# Reading an antibody interface on a Pseudomonas toxin 44 domain

A tryptophan on a loop, surrounded by side chains from both antibody chains, was the most distinctive residue of this site. The target was a Bacterial toxin 44 domain-containing protein from Pseudomonas, and the binder was an antibody Fv. Every structure and outcome here came from computational prediction, with no assay behind it.

Target sequence: MPVPKNPPGVSVESNMREAQSKKNFFSKGGTSFLFSWFYTKVRNRGAWDYKQQGGDYEAFGNLNYGACGTAAGISAEVLLRGAGWAQVRAGTGKPEYGSWWFNAPYGDDPRDQQWIKKGIEYAKFLGY

Starting binder: VH: QVQLVQSGAEVKKPGSSVKVSCKASGYTFTSYLIHWVRQAPGQGLEWIGVIDPSSGETAYNQKFKGRATITADKSTSTAYMELSSLRSEDTAVYYCARLDDGIFDFDDLIDVWGQGTLVTVSS VL: QIQLTQSPSSLSASVGDRVTITCSASSSVFFLYWYQQKPGKAPKAWIYKASILASGVPSRFSGSGSGTDYTLTISSLQPEDFATYYCQQYQGGTVTFGGGTKVEIK

The predicted pose of the binder on its target:
């Protein structure tokens, strides 16, 4: 997969540090607050919904979701299923993609899943 | 009002089958999973399986795979759980439930259980 | 498959006591739930996602924990709190319940 184009002035590494900071802030008993915060950033029209800045940034948005979710301490399974869950709730799922509860691609576009996995791998490589 | 209403109590002989129904109302049936959970007398909760009513996809607790069959009828907003080759240890209250199983759903936290269906397996 | 171990299996306490129930997972989970069940009734969701009280749950209840270790606490036990409490999770696409903790008022 080619390296995705990032928006000007945006760094996945900076976003990952922010996510890790929130993980540390919520570390005692705060898992639901961490997940709520993360969802606020990545949901449709959130600050990390980079597709809203241009269609060329959709791949970067998926990479950022996977990388920052991992930096926040969210498991790969939750991140991949969560993308499918969001797809179903938005009404943009397709029958051939299945459902978020069951098997890959969890109701999500397989290309989006590939970028999310790449973001997860990148964060793990960096020691998150 | 979100509601799950189950069929009535059943008395069955060993070796037979039982099919419990679960009628949903007050929400879009195909938008949420339906889980089946049982509870033997004096025992804890035991998950049987789940269905996505929109696709018909299912997953089962391995303990029940081969004996449990979960289905849904979109036209009647009704889920079904059938358990075959009944044994005395299958005596339990059987529940259908719409559990909170969303990944990032923090604004609409709803958990809905049917009233339960007692299935008694005796000679 | 993730196993959930609840402790204690039962307890007896006086009105006003602080009660703590634990749920230990065999591996890390993110979404742990607590249910209350009274005799002859279906379970009720009590605490969502470790720490969010269900609607109508009294503020004397709290939930905490992360990773593998979770607690449900009742700060001042009341007679209506007599029930069995179950923890539950669904990471991995299957649902697991703890064995339950029966709380009796003395």
């Amino acid at each position: 997969m080619p390296v995705p184009k990032n928006p000007p002035g945006v760094s996945v590494e900076s976003n990952m540090r922010e996510a890790q900071s929130k993980k540390n802030f919520f570390s005692k008993g705060g898992t639901s607050f961490l997940f709520s915060w993360f969802y606020t950033k990545v949901r449709n029209r959130g600050a990390w919904d980079y597709k809203q800045q241009g269609g060329d940034y959709e791949a970067f948005g998926n990479l950022n979701y996977g990388a920052c979710g991992t930096a926040a301490g969210i498991s790969a399974e939750v991140l991949l299923r969560g993308a499918g869950w969001a797809q179903v709730r938005a009404g943009t799922g397709k029958p051939e993609y299945g459902s978020w509860w069951f098997n890959a691609p969890y109701g999500d576009d397989p290309r989006d899943q590939q970028w999310i996995k790449k973001g997860i791998e990148y964060a793990k490589f960096l020691g998150y | 009002q979100v509601q799950l209403v189950q069929s009535g109590a059943e008395v069955k002989k060993p070796g037979s089958s039982v099919k419990v129904s679960c009628k949903a109302s007050g929400y879009t049936f195909t938008s949420y999973l339906i889980h089946w959970v049982r509870q033997a007398p004096g025992q804890g909760l035991e998950w049987i399986g789940v269905i996505d009513p929109s696709s018909g996809e299912t997953a089962y607790n391995q303990k029940f795979k081969g004996r449990a069959t979960i289905t849904a009828d979109k036209s009647t907003s009704t889920a079904y759980m059938e358990l075959s080759s009944l044994r005395s240890e299958d005596t339990a209250v059987y529940y259908c439930a719409r559990l909170d199983d969303g990944i990032f759903d923090f604004d609409d936290l709803i958990d809905v259980w049917g009233q339960g269906t007692l299935v008694t397996v005796s000679s | 498959q993730i196993q959930l171990t609840q402790s204690p299996s039962s307890l007896s306490a006086s009105v006003g006591d602080r009660v703590t129930i634990t749920c230990s997972a065999s591996s890390s989970v993110f979404f742990l739930y607590w249910y209350q069940q009274k005799p002859g009734k279906a379970p009720k969701a009590w605490i969502y996602k470790a720490s969010i009280l269900a609607s109508g749950v009294p503020s004397r209840f709290s939930g905490s924990g992360s990773g593998t270790d979770y607690t449900l606490t009742i700060s001042s036990l009341q007679p209506e709190d007599f029930a069995t409490y179950y923890c539950q999770q669904y990471q991995g696409g299957t649902v697991t319940f703890g064995g339950g903790t029966k709380v009796e008022i003395k």

Numbering ran sequentially along each chain. That tryptophan, target W101, lay between W100 and F102, beside a helical surface bearing F35, F38, Y39, W85 and R89. Each mutant was compared with the reference, meaning the best design so far.

## 1. Heavy-chain D101->V

The binder bearing heavy-chain D101->V underperformed the starting reference in the prediction. This CDR-H3 aspartate had rested against target W100 and W101. Valine might seem a natural partner for those rings, but the mutant could not be placed reliably, so the contacts left the loss unexplained.

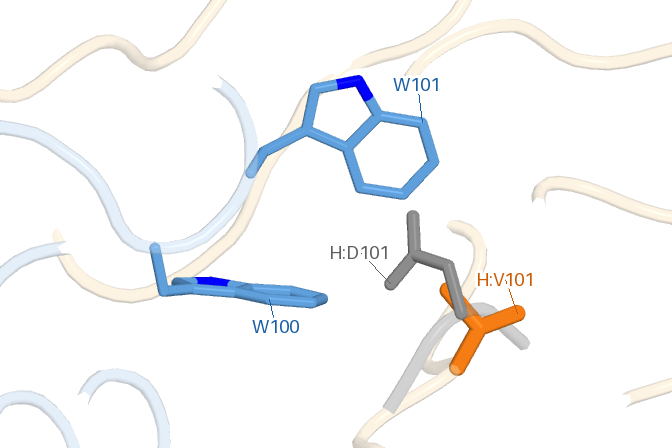
Heavy-chain D101->V is shown with the old side chain in gray, the new in orange, and target W100 and W101 in blue. The close-ups each come from a single predicted structure, whose polar contacts are dashed; the text counts only contacts that most of the models share.

## 2. Heavy-chain D105->W

For predicted binding, heavy-chain D105->W was detrimental. The CDR-H3 aspartate had lain against target W85 and formed a salt bridge with target R89. No dependable complex emerged with tryptophan, plausibly because it removed the charge pairing while adding bulk.

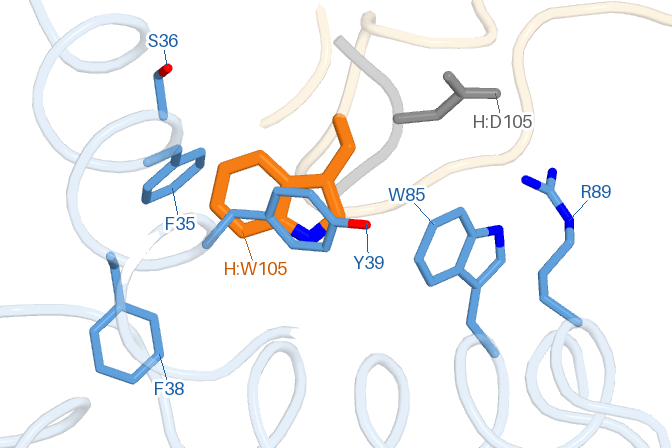
Heavy-chain D105->W appears with target F35, Y39, W85 and R89.

## 3. Heavy-chain F104->W

Per the model, heavy-chain F104->W probably boosted affinity. The CDR-H3 phenylalanine had nestled among target F35, F38, Y39, G82 and W85. Tryptophan kept those neighbours, reached target V78 and donated a hydrogen bond to the backbone of target G82. Its larger ring and polar NH apparently suited this helical pocket, and the mutant became the reference.

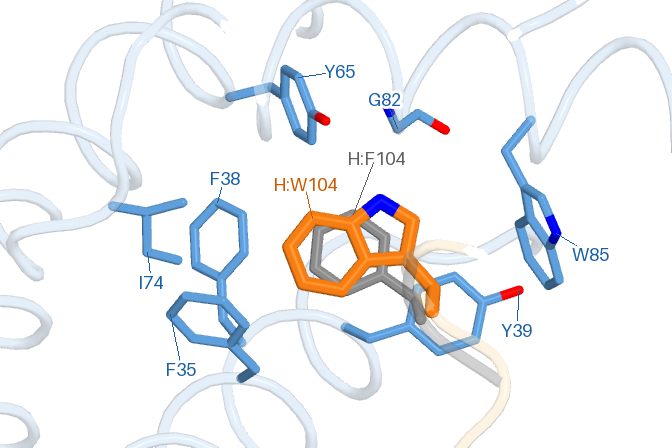
Heavy-chain F104->W is shown among target F35, F38, Y39, G82 and W85.

## 4. Heavy-chain I103->P

Heavy-chain I103->P was predicted to strengthen binding. In the reference, this CDR-H3 isoleucine touched target R81, G82 and W85; proline retained them and added target W100. Elsewhere, heavy-chain F106 reached target Y39 and light-chain F31 reached target V78, while heavy-chain D101 lost contact with target W101. Proline restricts the backbone and may have held the loop in a favorable shape. The substitution was carried forward.

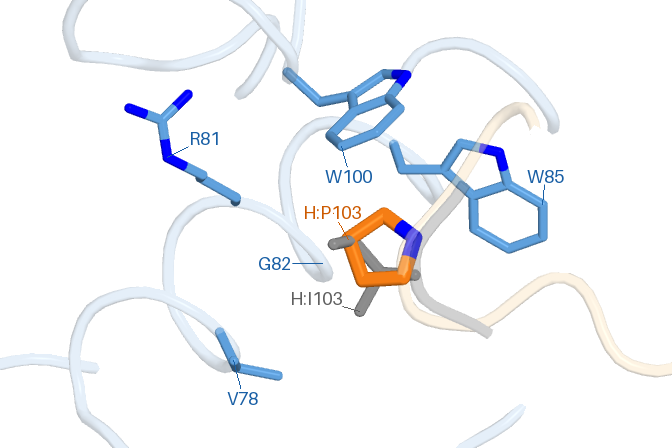
Heavy-chain I103->P appears beside target R81, G82, W85 and W100.

## 5. Heavy-chain G102->A and light-chain Y90->Q

The model said that heavy-chain G102->A with light-chain Y90->Q greatly weakened the interface. The CDR-H3 glycine had only grazed target W85 and W100, whereas the CDR-L3 tyrosine had leaned on target W100 and W101. The mutant had no trustworthy bound arrangement. Lost aromatic packing or a strained loop could have contributed, but neither substitution was tested alone.

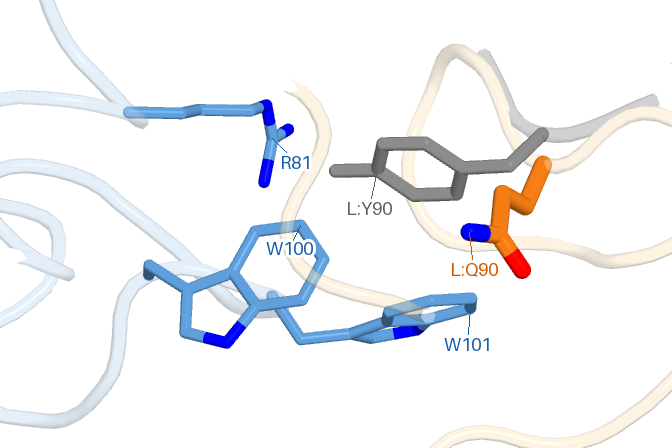
Light-chain Y90->Q is overlaid on the reference's pose, with target R81, W100 and W101.

## 6. Light-chain Y90->N

With light-chain Y90->N swapped in, the binder ended up far weaker in the prediction, and the reference stood. Its position on the target was too uncertain to read new contacts. In this background, small polar asparagine apparently could not replace the tyrosine ring against target W100 and W101.

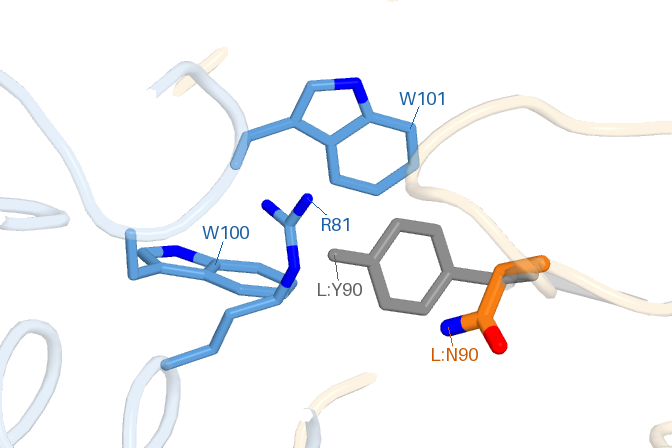
Light-chain Y90->N is overlaid on the reference's pose beside target R81, W100 and W101.

## 7. Light-chain F30->D

The binder bearing light-chain F30->D was computed to outperform the reference. The CDR-L1 phenylalanine had contacted target F35, S75 and V78. Aspartate gave up the first, hydrogen-bonded to target S75 and stayed against target V78; heavy-chain D101 also gained contact with target W100. A polar partner seemed to suit this loop serine better than a hydrophobic ring did. The substitution was kept.

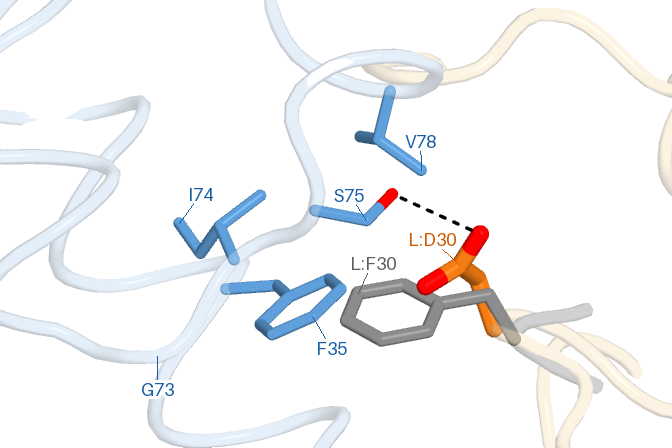
Light-chain F30->D is shown near target F35, S75 and V78.

## 8. Heavy-chain S55->N and light-chain Y90->N

As far as modelled binding went, heavy-chain S55->N with light-chain Y90->N was beneficial, and both entered the reference. The CDR-H2 serine had lacked a consistent partner, and its replacement merely brushed target G98. Light-chain N90 touched target W101 but lost the tyrosine's contact with target W100.

These contacts did not explain the gain. Light-chain Y90->N had fared badly in mutant 6, but now both heavy-chain N55 and light-chain D30 accompanied it. Its effect may have depended on that context, and neither new substitution could claim the credit alone.

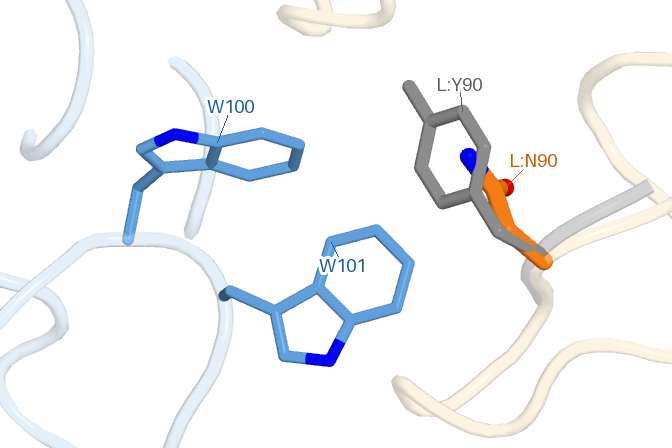
Light-chain Y90->N appears with target W100 and W101.

## 9. Light-chain G93->L

According to the model, light-chain G93->L probably lowered affinity. Leucine preserved this CDR-L3 position's backbone hydrogen bond to target W101 and added packing against target W101 and F102. Heavy-chain Y32 and D52 also settled against target R89 and S99, respectively. The extra contacts did not pay off, perhaps because the loop preferred glycine's backbone freedom, and glycine stayed.

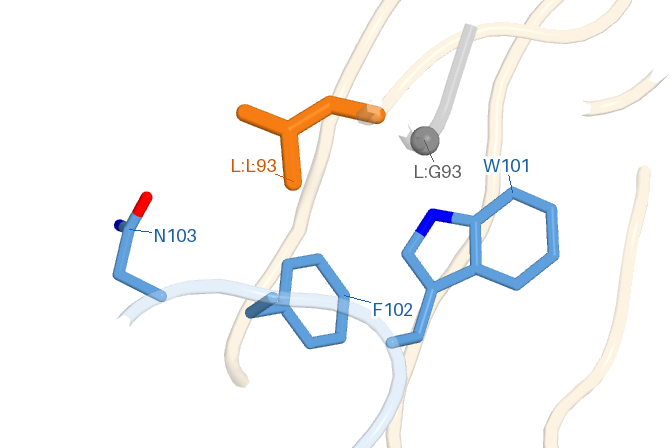
Light-chain G93->L is shown beside target W101, F102 and N103.

## 10. Heavy-chain E57->N

Heavy-chain E57->N was predicted to leave binding essentially unchanged. Both side chains lay against target F102 from CDR-H2, suggesting that this contact did not require a negative charge. The reference kept glutamate.

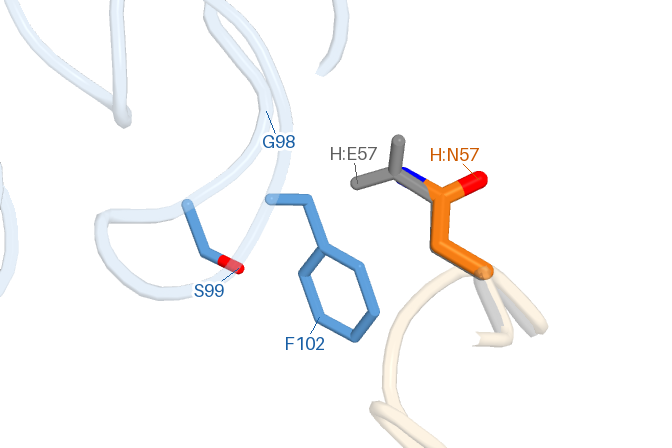
Heavy-chain E57->N appears near target G98, S99 and F102.

## 11. Heavy-chain D105->P and light-chain G93->A

In the model, heavy-chain D105->P with light-chain G93->A severely weakened the interface, leaving no credible complex. Proline could not supply the salt bridge to target R89, and alanine replaced the glycine whose backbone bonded to target W101. Both positions had resisted other substitutions, so either or both might have been responsible.

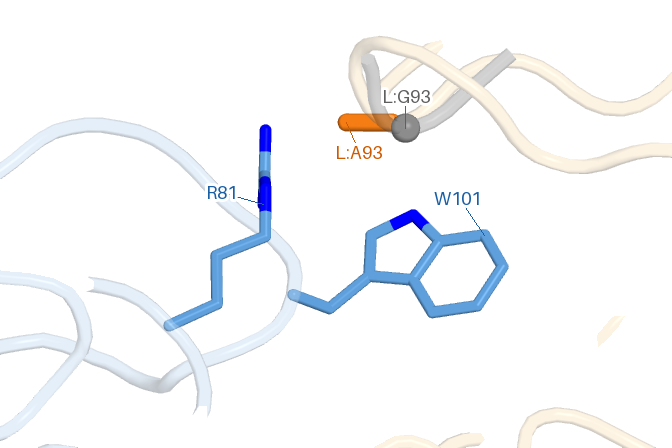
Light-chain G93->A is shown with target R81 and W101.

## 12. Heavy-chain A59->Y

Swapping in heavy-chain A59->Y gave a much weaker predicted binder. The CDR-H2 alanine had sat against target F102. Tyrosine may have been too large for that space, although the mutant's placement was too doubtful to confirm a clash.

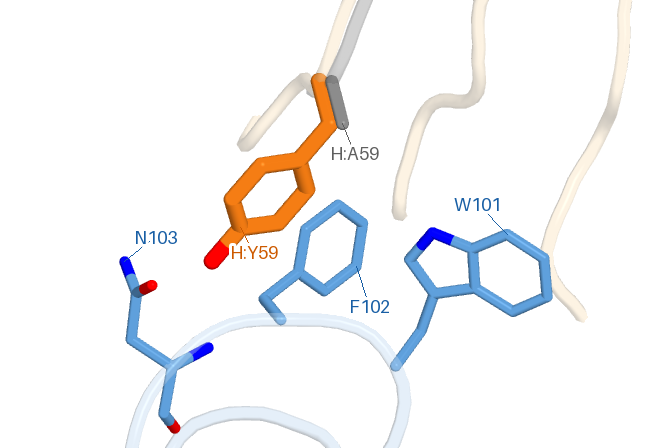
Heavy-chain A59->Y is overlaid on the reference's pose, with target W101, F102 and N103.

## 13. Light-chain G92->N

The binder bearing light-chain G92->N performed about like the reference in the prediction. Either CDR-L3 residue hydrogen-bonded to target E77 through its backbone, which probably explained why the side chain mattered little. Glycine was retained.

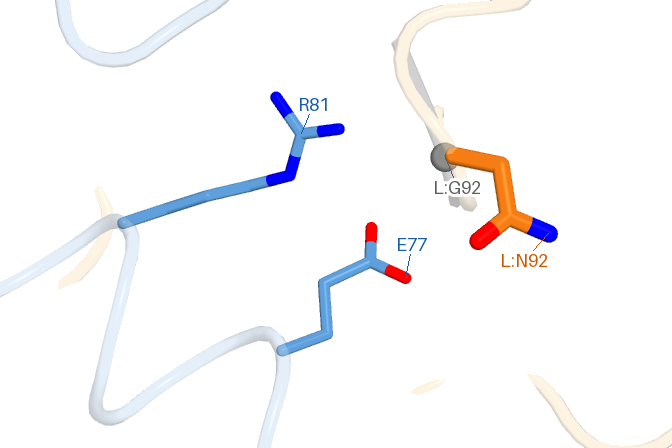
Light-chain G92->N appears beside target E77 and R81.

## 14. Heavy-chain G102->A and W104->Y

For computed binding, heavy-chain G102->A with W104->Y was detrimental, and neither was kept. Alanine pressed against target W85 and W100, which glycine had only skimmed. By now the reference's tryptophan hydrogen-bonded to target Y65; tyrosine kept that bond and packed against the same residue, but lost target F35 and I74.

Heavy-chain D52 and E57 gained contacts with target S99, as did heavy-chain D101 with target W101. Poorer filling of the pocket may have outweighed these gains, though the alanine's effect could not be separated.

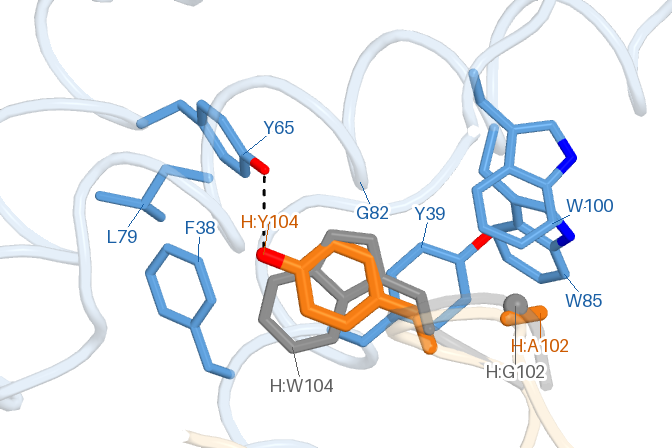
Heavy-chain W104->Y and G102->A are shown among target F38, Y39, Y65, W85 and W100.

## What this target wanted from a binder

The best design was mutant 8, whose confidently predicted interface ranked far above the start. It carried heavy-chain S55->N, I103->P and F104->W, with light-chain F30->D and Y90->N.

Final binder: VH: QVQLVQSGAEVKKPGSSVKVSCKASGYTFTSYLIHWVRQAPGQGLEWIGVIDPSNGETAYNQKFKGRATITADKSTSTAYMELSSLRSEDTAVYYCARLDDGPWDFDDLIDVWGQGTLVTVSS VL: QIQLTQSPSSLSASVGDRVTITCSASSSVDFLYWYQQKPGKAPKAWIYKASILASGVPSRFSGSGSGTDYTLTISSLQPEDFATYYCQQNQGGTVTFGGGTKVEIK

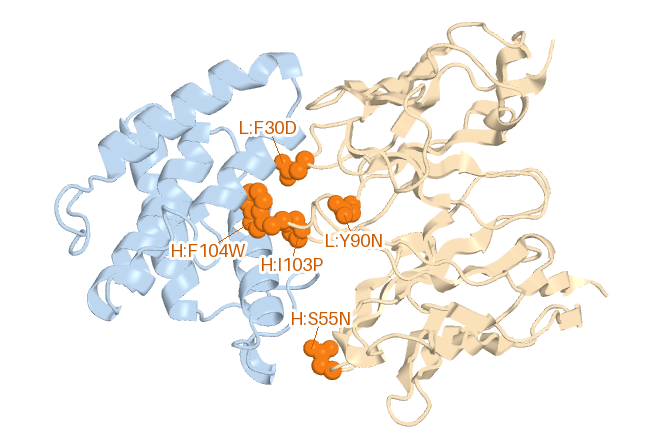
The whole final complex is shown with the target in pale blue, the binder in pale orange, and side chains that differ from the start as orange spheres.

On the target's helices, the predictions favored a large aromatic at heavy-chain 104, best as tryptophan, flanked by proline at 103 and an aspartate at 105 facing target R89. At light-chain 30, they preferred an aspartate able to hydrogen-bond with target S75.

Around target W101 and F102, they favored keeping light-chain G93 and heavy-chain A59 small. Heavy-chain L33, H35 and V50 and light-chain V95 also lined this region, though they went untested. Heavy-chain 57 and light-chain 92 tolerated asparagine, whereas asparagine at light-chain 90 succeeded only alongside light-chain D30 and heavy-chain N55.

The predictions argued against bulk beside the target's aromatic loop, against trading heavy-chain D101 or D105 for hydrophobic residues, and against judging a substitution by its added contacts alone.